# Reading a designed interface on an Asp23/Gls24 family protein

## The target and its site

The target is an Asp23/Gls24 family envelope stress response protein from the bacterium *Marmoricola endophyticus*; the sequence used here may be one domain of it.

Target sequence: MAFRVHGVKETGPSYCRHVEGEALRRAVDAAMVPMVASLGGAGVLDAHWLPDRAGEPVVWLRVRTEIQRVELQAQAWLLPQVQVLLTRLSVPYAVIARLRLEVTSVEAEDDLLNG

The site combines helix and strand surfaces. The strands offer His48, Trp49, Leu50, Pro51, Val58 and Trp60, a largely greasy and aromatic patch, with Asp46, Arg62 and Arg100 adding charge. One helical stretch supplies Gly21, Glu22, Arg25 and Asp29, and another runs from Val106 through Glu109 and Asp110 to Leu112 and Leu113. Arg53 sits in a loop.

The binder is a 93-residue helical minibinder.

Starting design: MSGREKREKLKEIFRRNPEGLERAMRLIDRLEAEGGEEFDELVERLIESVAAEVKDPEEKKLLAKIRTHPYFEHPDRAGFLLVRLAEEAAAEQ

Its predicted placement on the target is too uncertain for individual contacts to be read. Structures and binding outcomes alike are computed here, not measured, and only experiments could confirm them.

## Helix 5 and helix 1

The first variant carries Pro75Tyr/Arg84Gln, both in the binder's helix 5. The predicted effect of this pair on binding is neutral, so the starting design stays the reference. Tyrosine adds an aromatic ring and glutamine removes a positive charge, but neither position has a reliably placed contact before or after, so the tie goes unexplained.

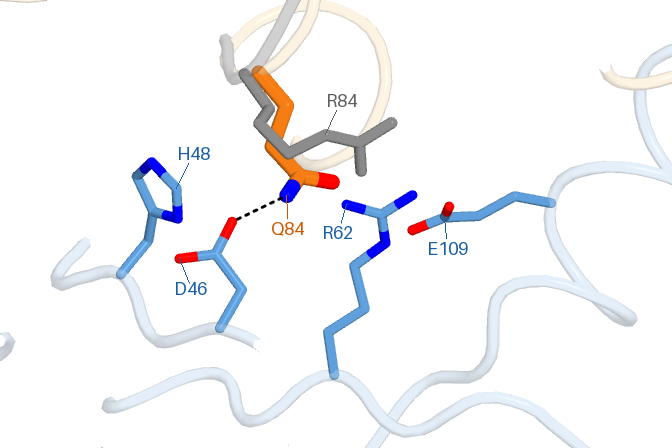
Close-up of Arg84Gln, with the old side chain in gray, the new one in orange and target residues including Asp46, His48, Arg62 and Glu109 in blue. Dashes in these pictures mark polar contacts in a single prediction; the text counts only contacts that most of the models share.

The next variant joins Arg4Trp in helix 1, Glu32Asp in helix 2 and Leu62Phe in helix 4. What Arg4Trp/Glu32Asp/Leu62Phe does, basically, is reduce predicted binding, and it is dropped. Glu32Asp keeps the negative charge on a shorter side chain, while the other two mutations bring in bulky rings. With no dependable contacts and three changes at once, the loss can't be assigned to any of them.

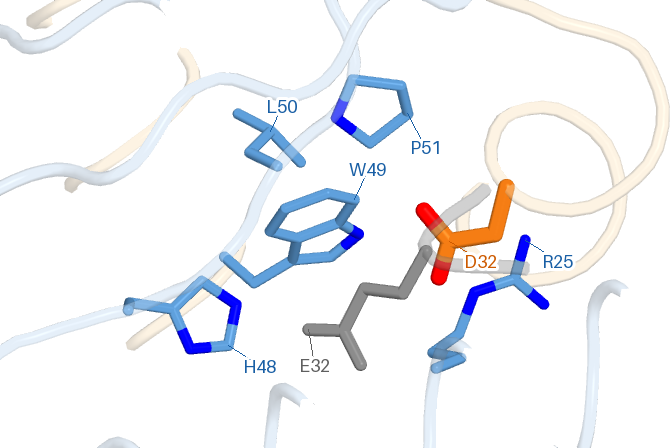
Close-up of Glu32Asp near target residues Arg25, His48, Trp49, Leu50 and Pro51.

Arg7Met changes a single residue in helix 1. Predicted engagement of the target by this variant wanes, and arginine stays. The contacts at position 7 are still unresolved, but methionine gives up a positive charge, which may matter on a site that includes the acidic residues Glu109 and Asp110.

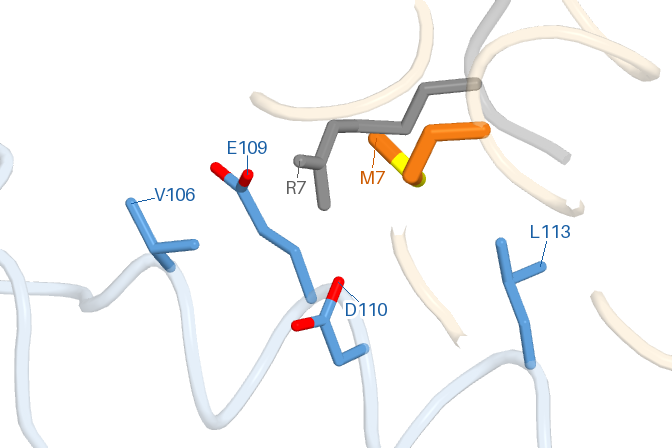
Close-up of Arg7Met near target residues Val106, Glu109, Asp110 and Leu113.

## Helix 2 at position 33

Ala33Leu puts a larger greasy side chain on helix 2. The binder bearing it is predicted to engage the target as tightly as the best design so far does, so alanine is kept. No trustworthy contact at position 33 explains why the extra bulk neither helps nor hurts.

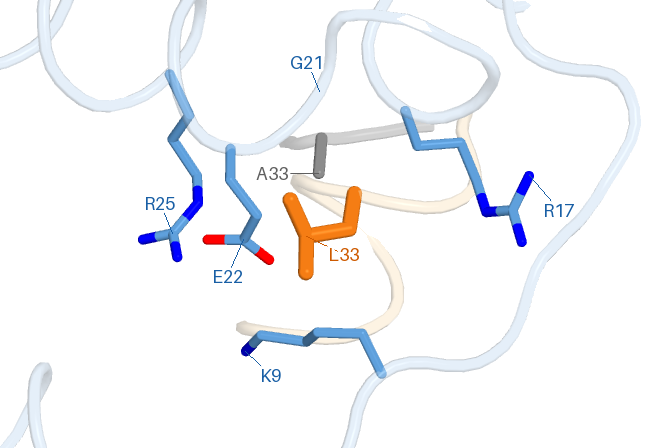
Close-up of Ala33Leu near target residues including Gly21, Glu22 and Arg25.

Ala33Ser tests a small polar side chain at the same place. By prediction it matches the best design so far, and again alanine stays. The pose is no clearer than before, so the contacts are silent on this result too.

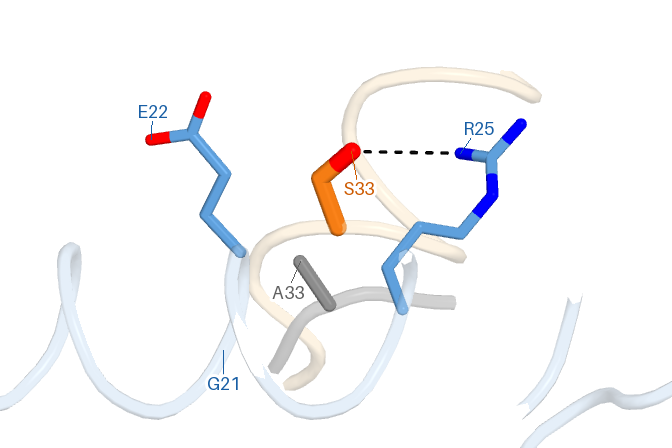
Close-up of Ala33Ser near target residues Gly21, Glu22 and Arg25.

## Helices 2 and 5 against Arg25 and the strands

Glu32Lys in helix 2 is combined with Gly79Ala and Glu87Gln in helix 5. For the Glu32Lys/Gly79Ala/Glu87Gln variant, predicted affinity is higher than for the best design so far, and all three mutations are carried forward. The contacts can now be read with confidence. Lys32 lies against target Arg25, Trp49 and Pro51 and forms a salt bridge with target Asp29; Ala79 only grazes Leu50, and Gln87 does little more at His48. The new opposite-charge pairing may contribute, but the three mutations aren't separated here.

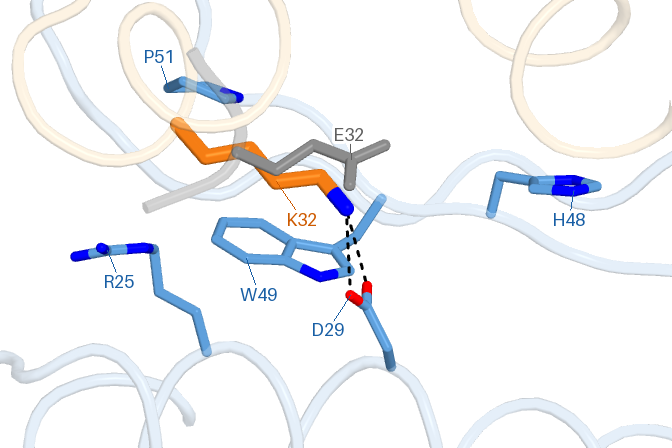
Close-up of Glu32Lys near target residues Arg25, Asp29, His48, Trp49 and Pro51.

Val83Ala trims a helix 5 side chain that rests on target Leu50. The predicted effect on binding is neutral, and valine is retained. Ala83 has no lasting contact with the target, while binder Glu88 picks up a salt bridge with target Arg62. That gain may offset the lost greasy contact.

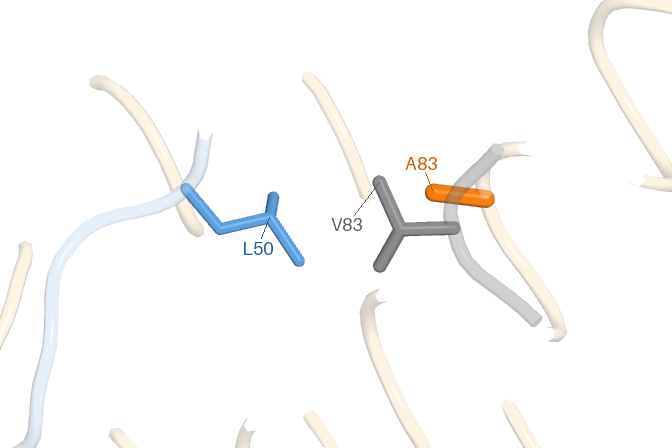
Close-up of Val83Ala beside target Leu50.

Gly3Tyr in helix 1, Asp29Met in helix 2 and Glu88Asn in helix 5 come together next. What Gly3Tyr/Asp29Met/Glu88Asn does, basically, is reduce predicted binding, so none is kept. Beforehand, Gly3 lightly touches target Asp110, Leu113 and Asn114, while binder Asp29 and Glu88 sit near the like-charged target residues Glu22 and Asp46. Two of the mutations remove those repulsions, yet the variant loses and its pose becomes uncertain. The contacts don't show which change is to blame.

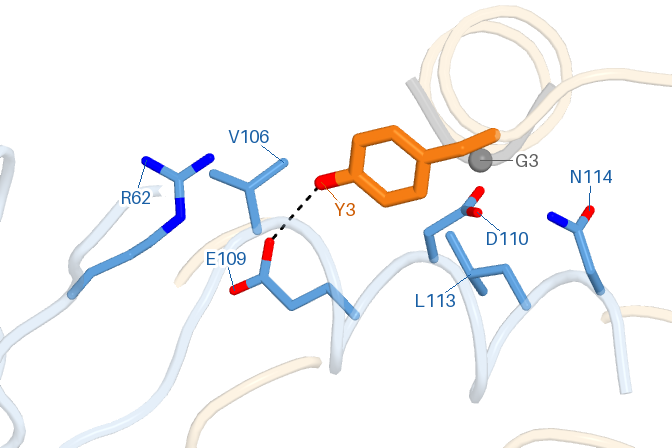
Close-up of Gly3Tyr near target residues including Glu109, Asp110, Leu113 and Asn114.

Lys32Ala strips the helix 2 lysine back to a methyl group. Predicted engagement of the target wanes by a large margin, and lysine stays. What goes missing is the packing on Arg25, Trp49 and Pro51 and the salt bridge with target Asp29, and the pose itself is no longer reliable. Alanine is too short and has no charge to replace them, which probably accounts for the drop.

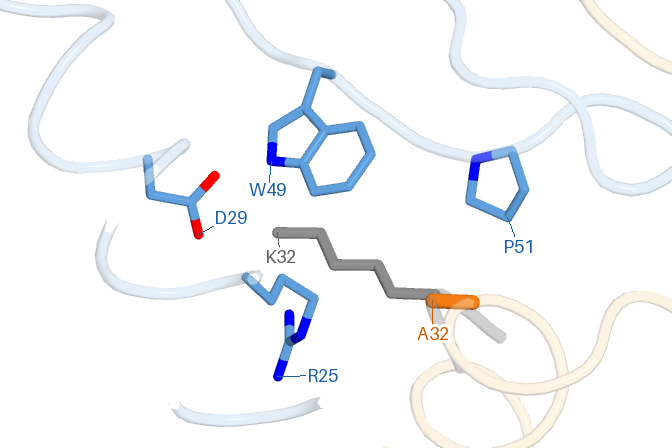
Close-up of Lys32Ala near target residues Arg25, Asp29, Trp49 and Pro51.

Asp29Asn swaps a helix 2 acid for its neutral amide. The binder bearing it is predicted to engage the target far more tightly than the best design so far, and Asn29 is carried forward. Binder Asp29 sat close to target Glu22, acid beside acid; Asn29 instead hydrogen-bonds to target Arg25 and packs on it. Nearby, Ala33 now packs on Gly21 and Glu34 hydrogen-bonds to His18, though Leu31 lets go of Leu50. Relief of the charge repulsion is a likely part of the gain.

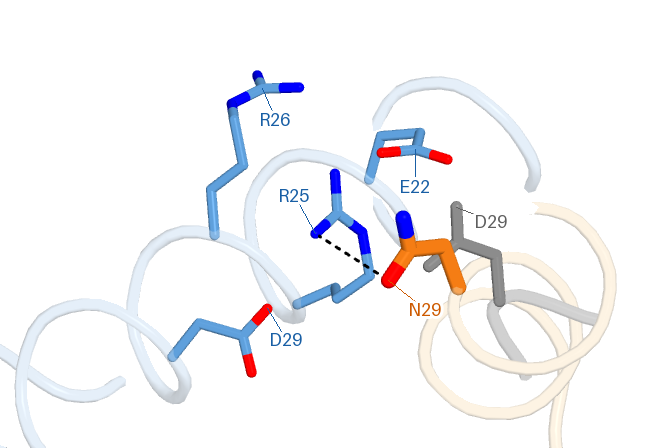
Close-up of Asp29Asn near target residues Glu22, Arg25, Arg26 and Asp29.

## Helices 4 and 5 against Leu113 and Trp60

Lys65Met in helix 4 is paired with Asp76Glu in helix 5. By prediction, Lys65Met/Asp76Glu outperforms the best design so far, and both mutations are adopted. Lys65 had hydrogen-bonded to the backbone of target Leu113 and packed on Gly115; Met65 packs on Leu113 itself. Residue 76 stays against Trp60 either way. A greasy side chain suits a leucine neighbor, which may help, but the pair is untested in its parts.

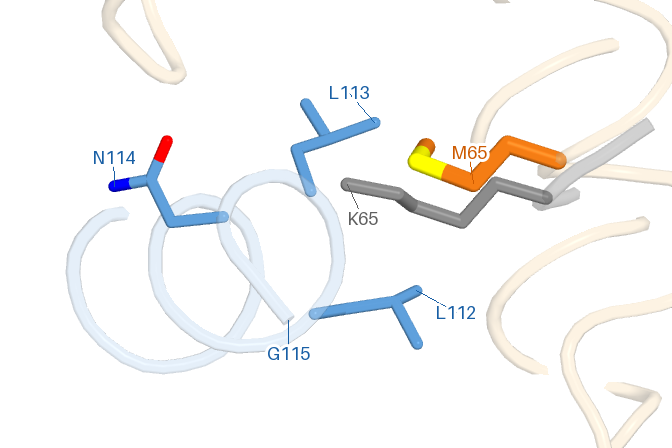
Close-up of Lys65Met near target residues Leu112, Leu113, Asn114 and Gly115.

Phe80Ala removes a helix 5 ring. Predicted affinity is lower than for the best design so far, so phenylalanine remains. Phe80 packs on His48, Trp49, Leu50 and Trp60. Ala80 keeps only the Trp60 contact and adds a hydrogen bond from its own backbone to His48. Val83 gains contact with His48, while Arg7 loses its packing on Glu109. The missing aromatic surface is the simplest explanation.

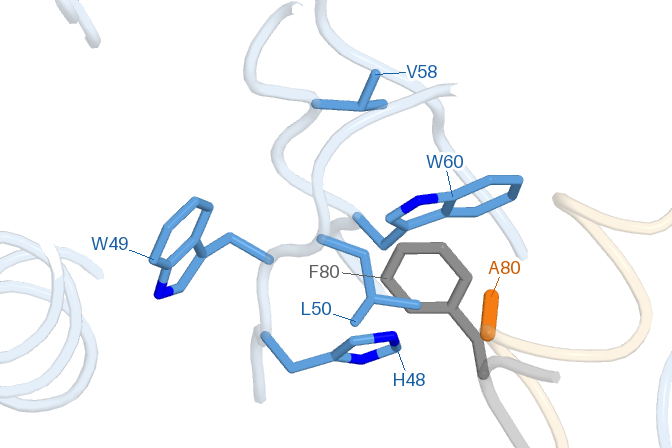
Close-up of Phe80Ala near target residues His48, Trp49, Leu50, Val58 and Trp60.

Leu10Ala in helix 1 and Leu81Met in helix 5 are tried together. The predicted effect of Leu10Ala/Leu81Met on binding is strongly negative, and both leucines stay. Leu10 had only a marginal contact with Leu113, which alanine loses. Leu81 packed on Glu109 and Leu113, whereas Met81 merely brushes Glu109. Arg7 also loses its salt bridge with Glu109. New contacts around Arg53 and Leu112 don't make up for this in the prediction. Weaker greasy packing may be part of the cause, but the two mutations can't be told apart.

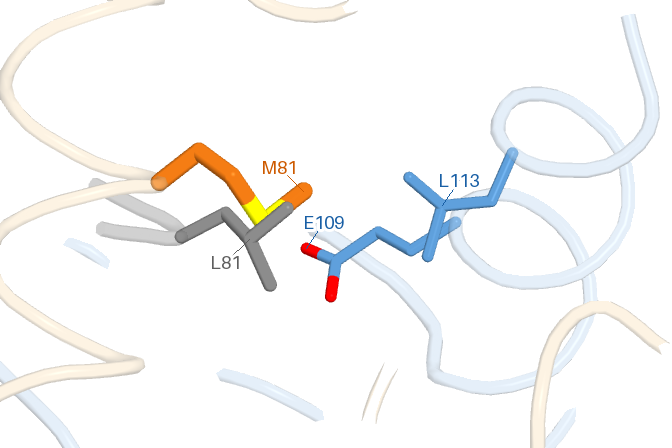
Close-up of Leu81Met near target residues Glu109 and Leu113.

## Positions 29, 69, 6 and 80

Asn29Phe returns to helix 2 with a large aromatic side chain. What it does, basically, is greatly reduce predicted binding, and asparagine stays. Phe29 still packs on target Arg25, but the hydrogen bond is gone; elsewhere, His69 gains packing on Leu112. Phenylalanine has no polar group to replace the amide, a plausible reason for the loss.

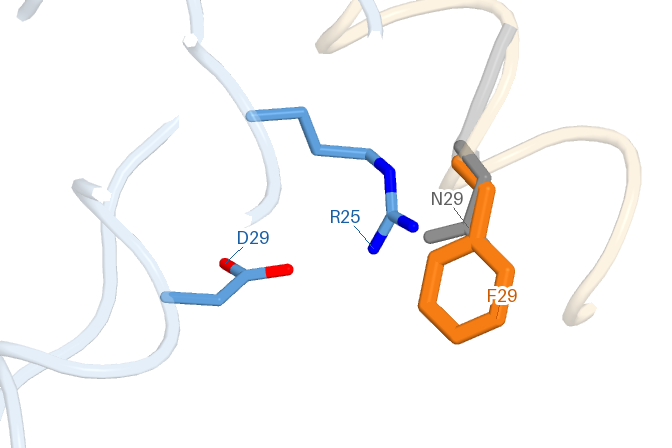
Close-up of Asn29Phe near target residues Arg25 and Asp29.

His69Leu replaces a ring in helix 4 with a greasy branched side chain. Predicted engagement of the target intensifies, and Leu69 is carried forward. His69 had little more than a passing contact with Gly115, whereas Leu69 packs on Leu112, a match of greasy surfaces that may favor binding. New hydrogen bonds also appear from the Arg4 backbone to Asp110, from Glu76 to Trp60 and from Arg77 to the backbone of Ala108.

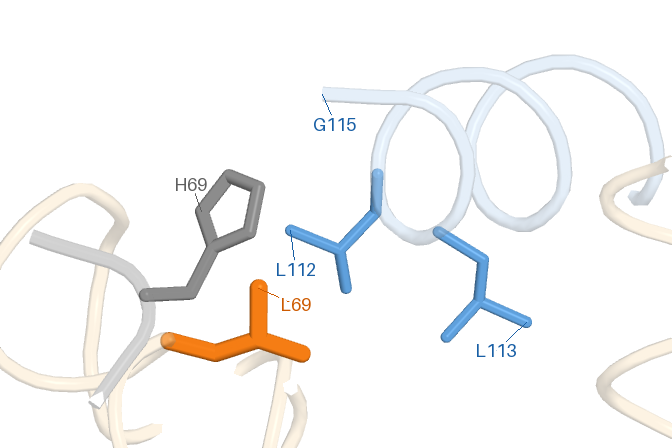
Close-up of His69Leu near target residues Leu112, Leu113 and Gly115.

Lys6Glu in helix 1 is joined with Phe80Ala in helix 5. The binder bearing both is predicted to engage the target less tightly than the best design so far, so neither is kept. Glu6 still packs on Leu113 but loses the lysine's hydrogen bond to that residue's backbone. Ala80 again gives up most of the aromatic packing, which likely contributes, as it did when this mutation was made alone. Backbone hydrogen bonds from Gly3 and Arg4 disappear as well, so the share due to Lys6Glu is unclear.

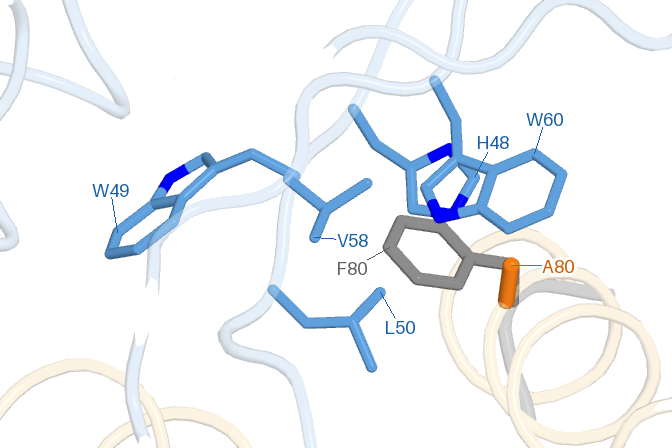
Close-up of Phe80Ala near target residues His48, Trp49, Leu50, Val58 and Trp60, in the variant that also carries Lys6Glu.

## The final design

The best design overall is therefore the one carrying His69Leu on top of the earlier accepted mutations: Glu32Lys, Gly79Ala, Glu87Gln, Asp29Asn, Lys65Met and Asp76Glu. It is predicted to bind far better than the starting design, with a confidently modelled interface.

Final design: MSGREKREKLKEIFRRNPEGLERAMRLINRLKAEGGEEFDELVERLIESVAAEVKDPEEKKLLAMIRTLPYFEHPERAAFLLVRLAQEAAAEQ

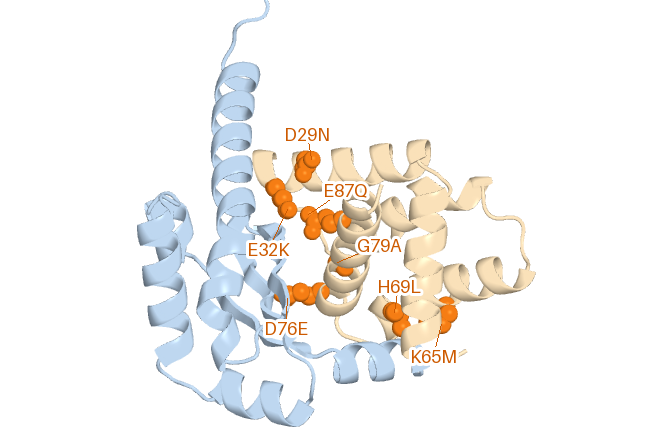
The whole final complex, with the target in pale blue, the binder in pale orange and the side chains that differ from the start as orange spheres.

## What this target wants from a binder

On helix 2, the predictions favor a long, positively charged side chain at position 32, where lysine reaches target Asp29 and Trp49; cutting it to alanine is very costly. Position 29 favors a small, neutral, polar residue beside target Arg25. Asparagine does far better there than aspartate or phenylalanine, so both an acid near Glu22 and a greasy ring are best avoided. Position 33 tolerated leucine and serine, but only in tests made before the pose was clear.

On helix 5, position 80 wants a large aromatic side chain against His48, Trp49, Leu50, Val58 and Trp60, since alanine loses both alone and in combination. Leucine at 81 looks worth keeping, though it was tested only alongside Leu10Ala. Position 83 is more forgiving: valine and alanine score alike.

Toward target Leu112 and Leu113, greasy side chains are favored on helix 4. Leucine at 69 has support of its own, while methionine at 65 was tested only together with Asp76Glu. On helix 1, arginine at 7 is preferred over methionine, and in the final model it forms salt bridges with Glu109 and Asp110. Lysine at 6 is a reasonable choice, but its own contribution remains unresolved.

The broader advice is to match greasy surface with greasy surface, pair opposite charges, and avoid placing like charges together without compensation. That last rule has limits: the final model still holds Glu88 near Asp46 and Arg84 near Arg62, and the tests at those positions don't show that removing either charge would help.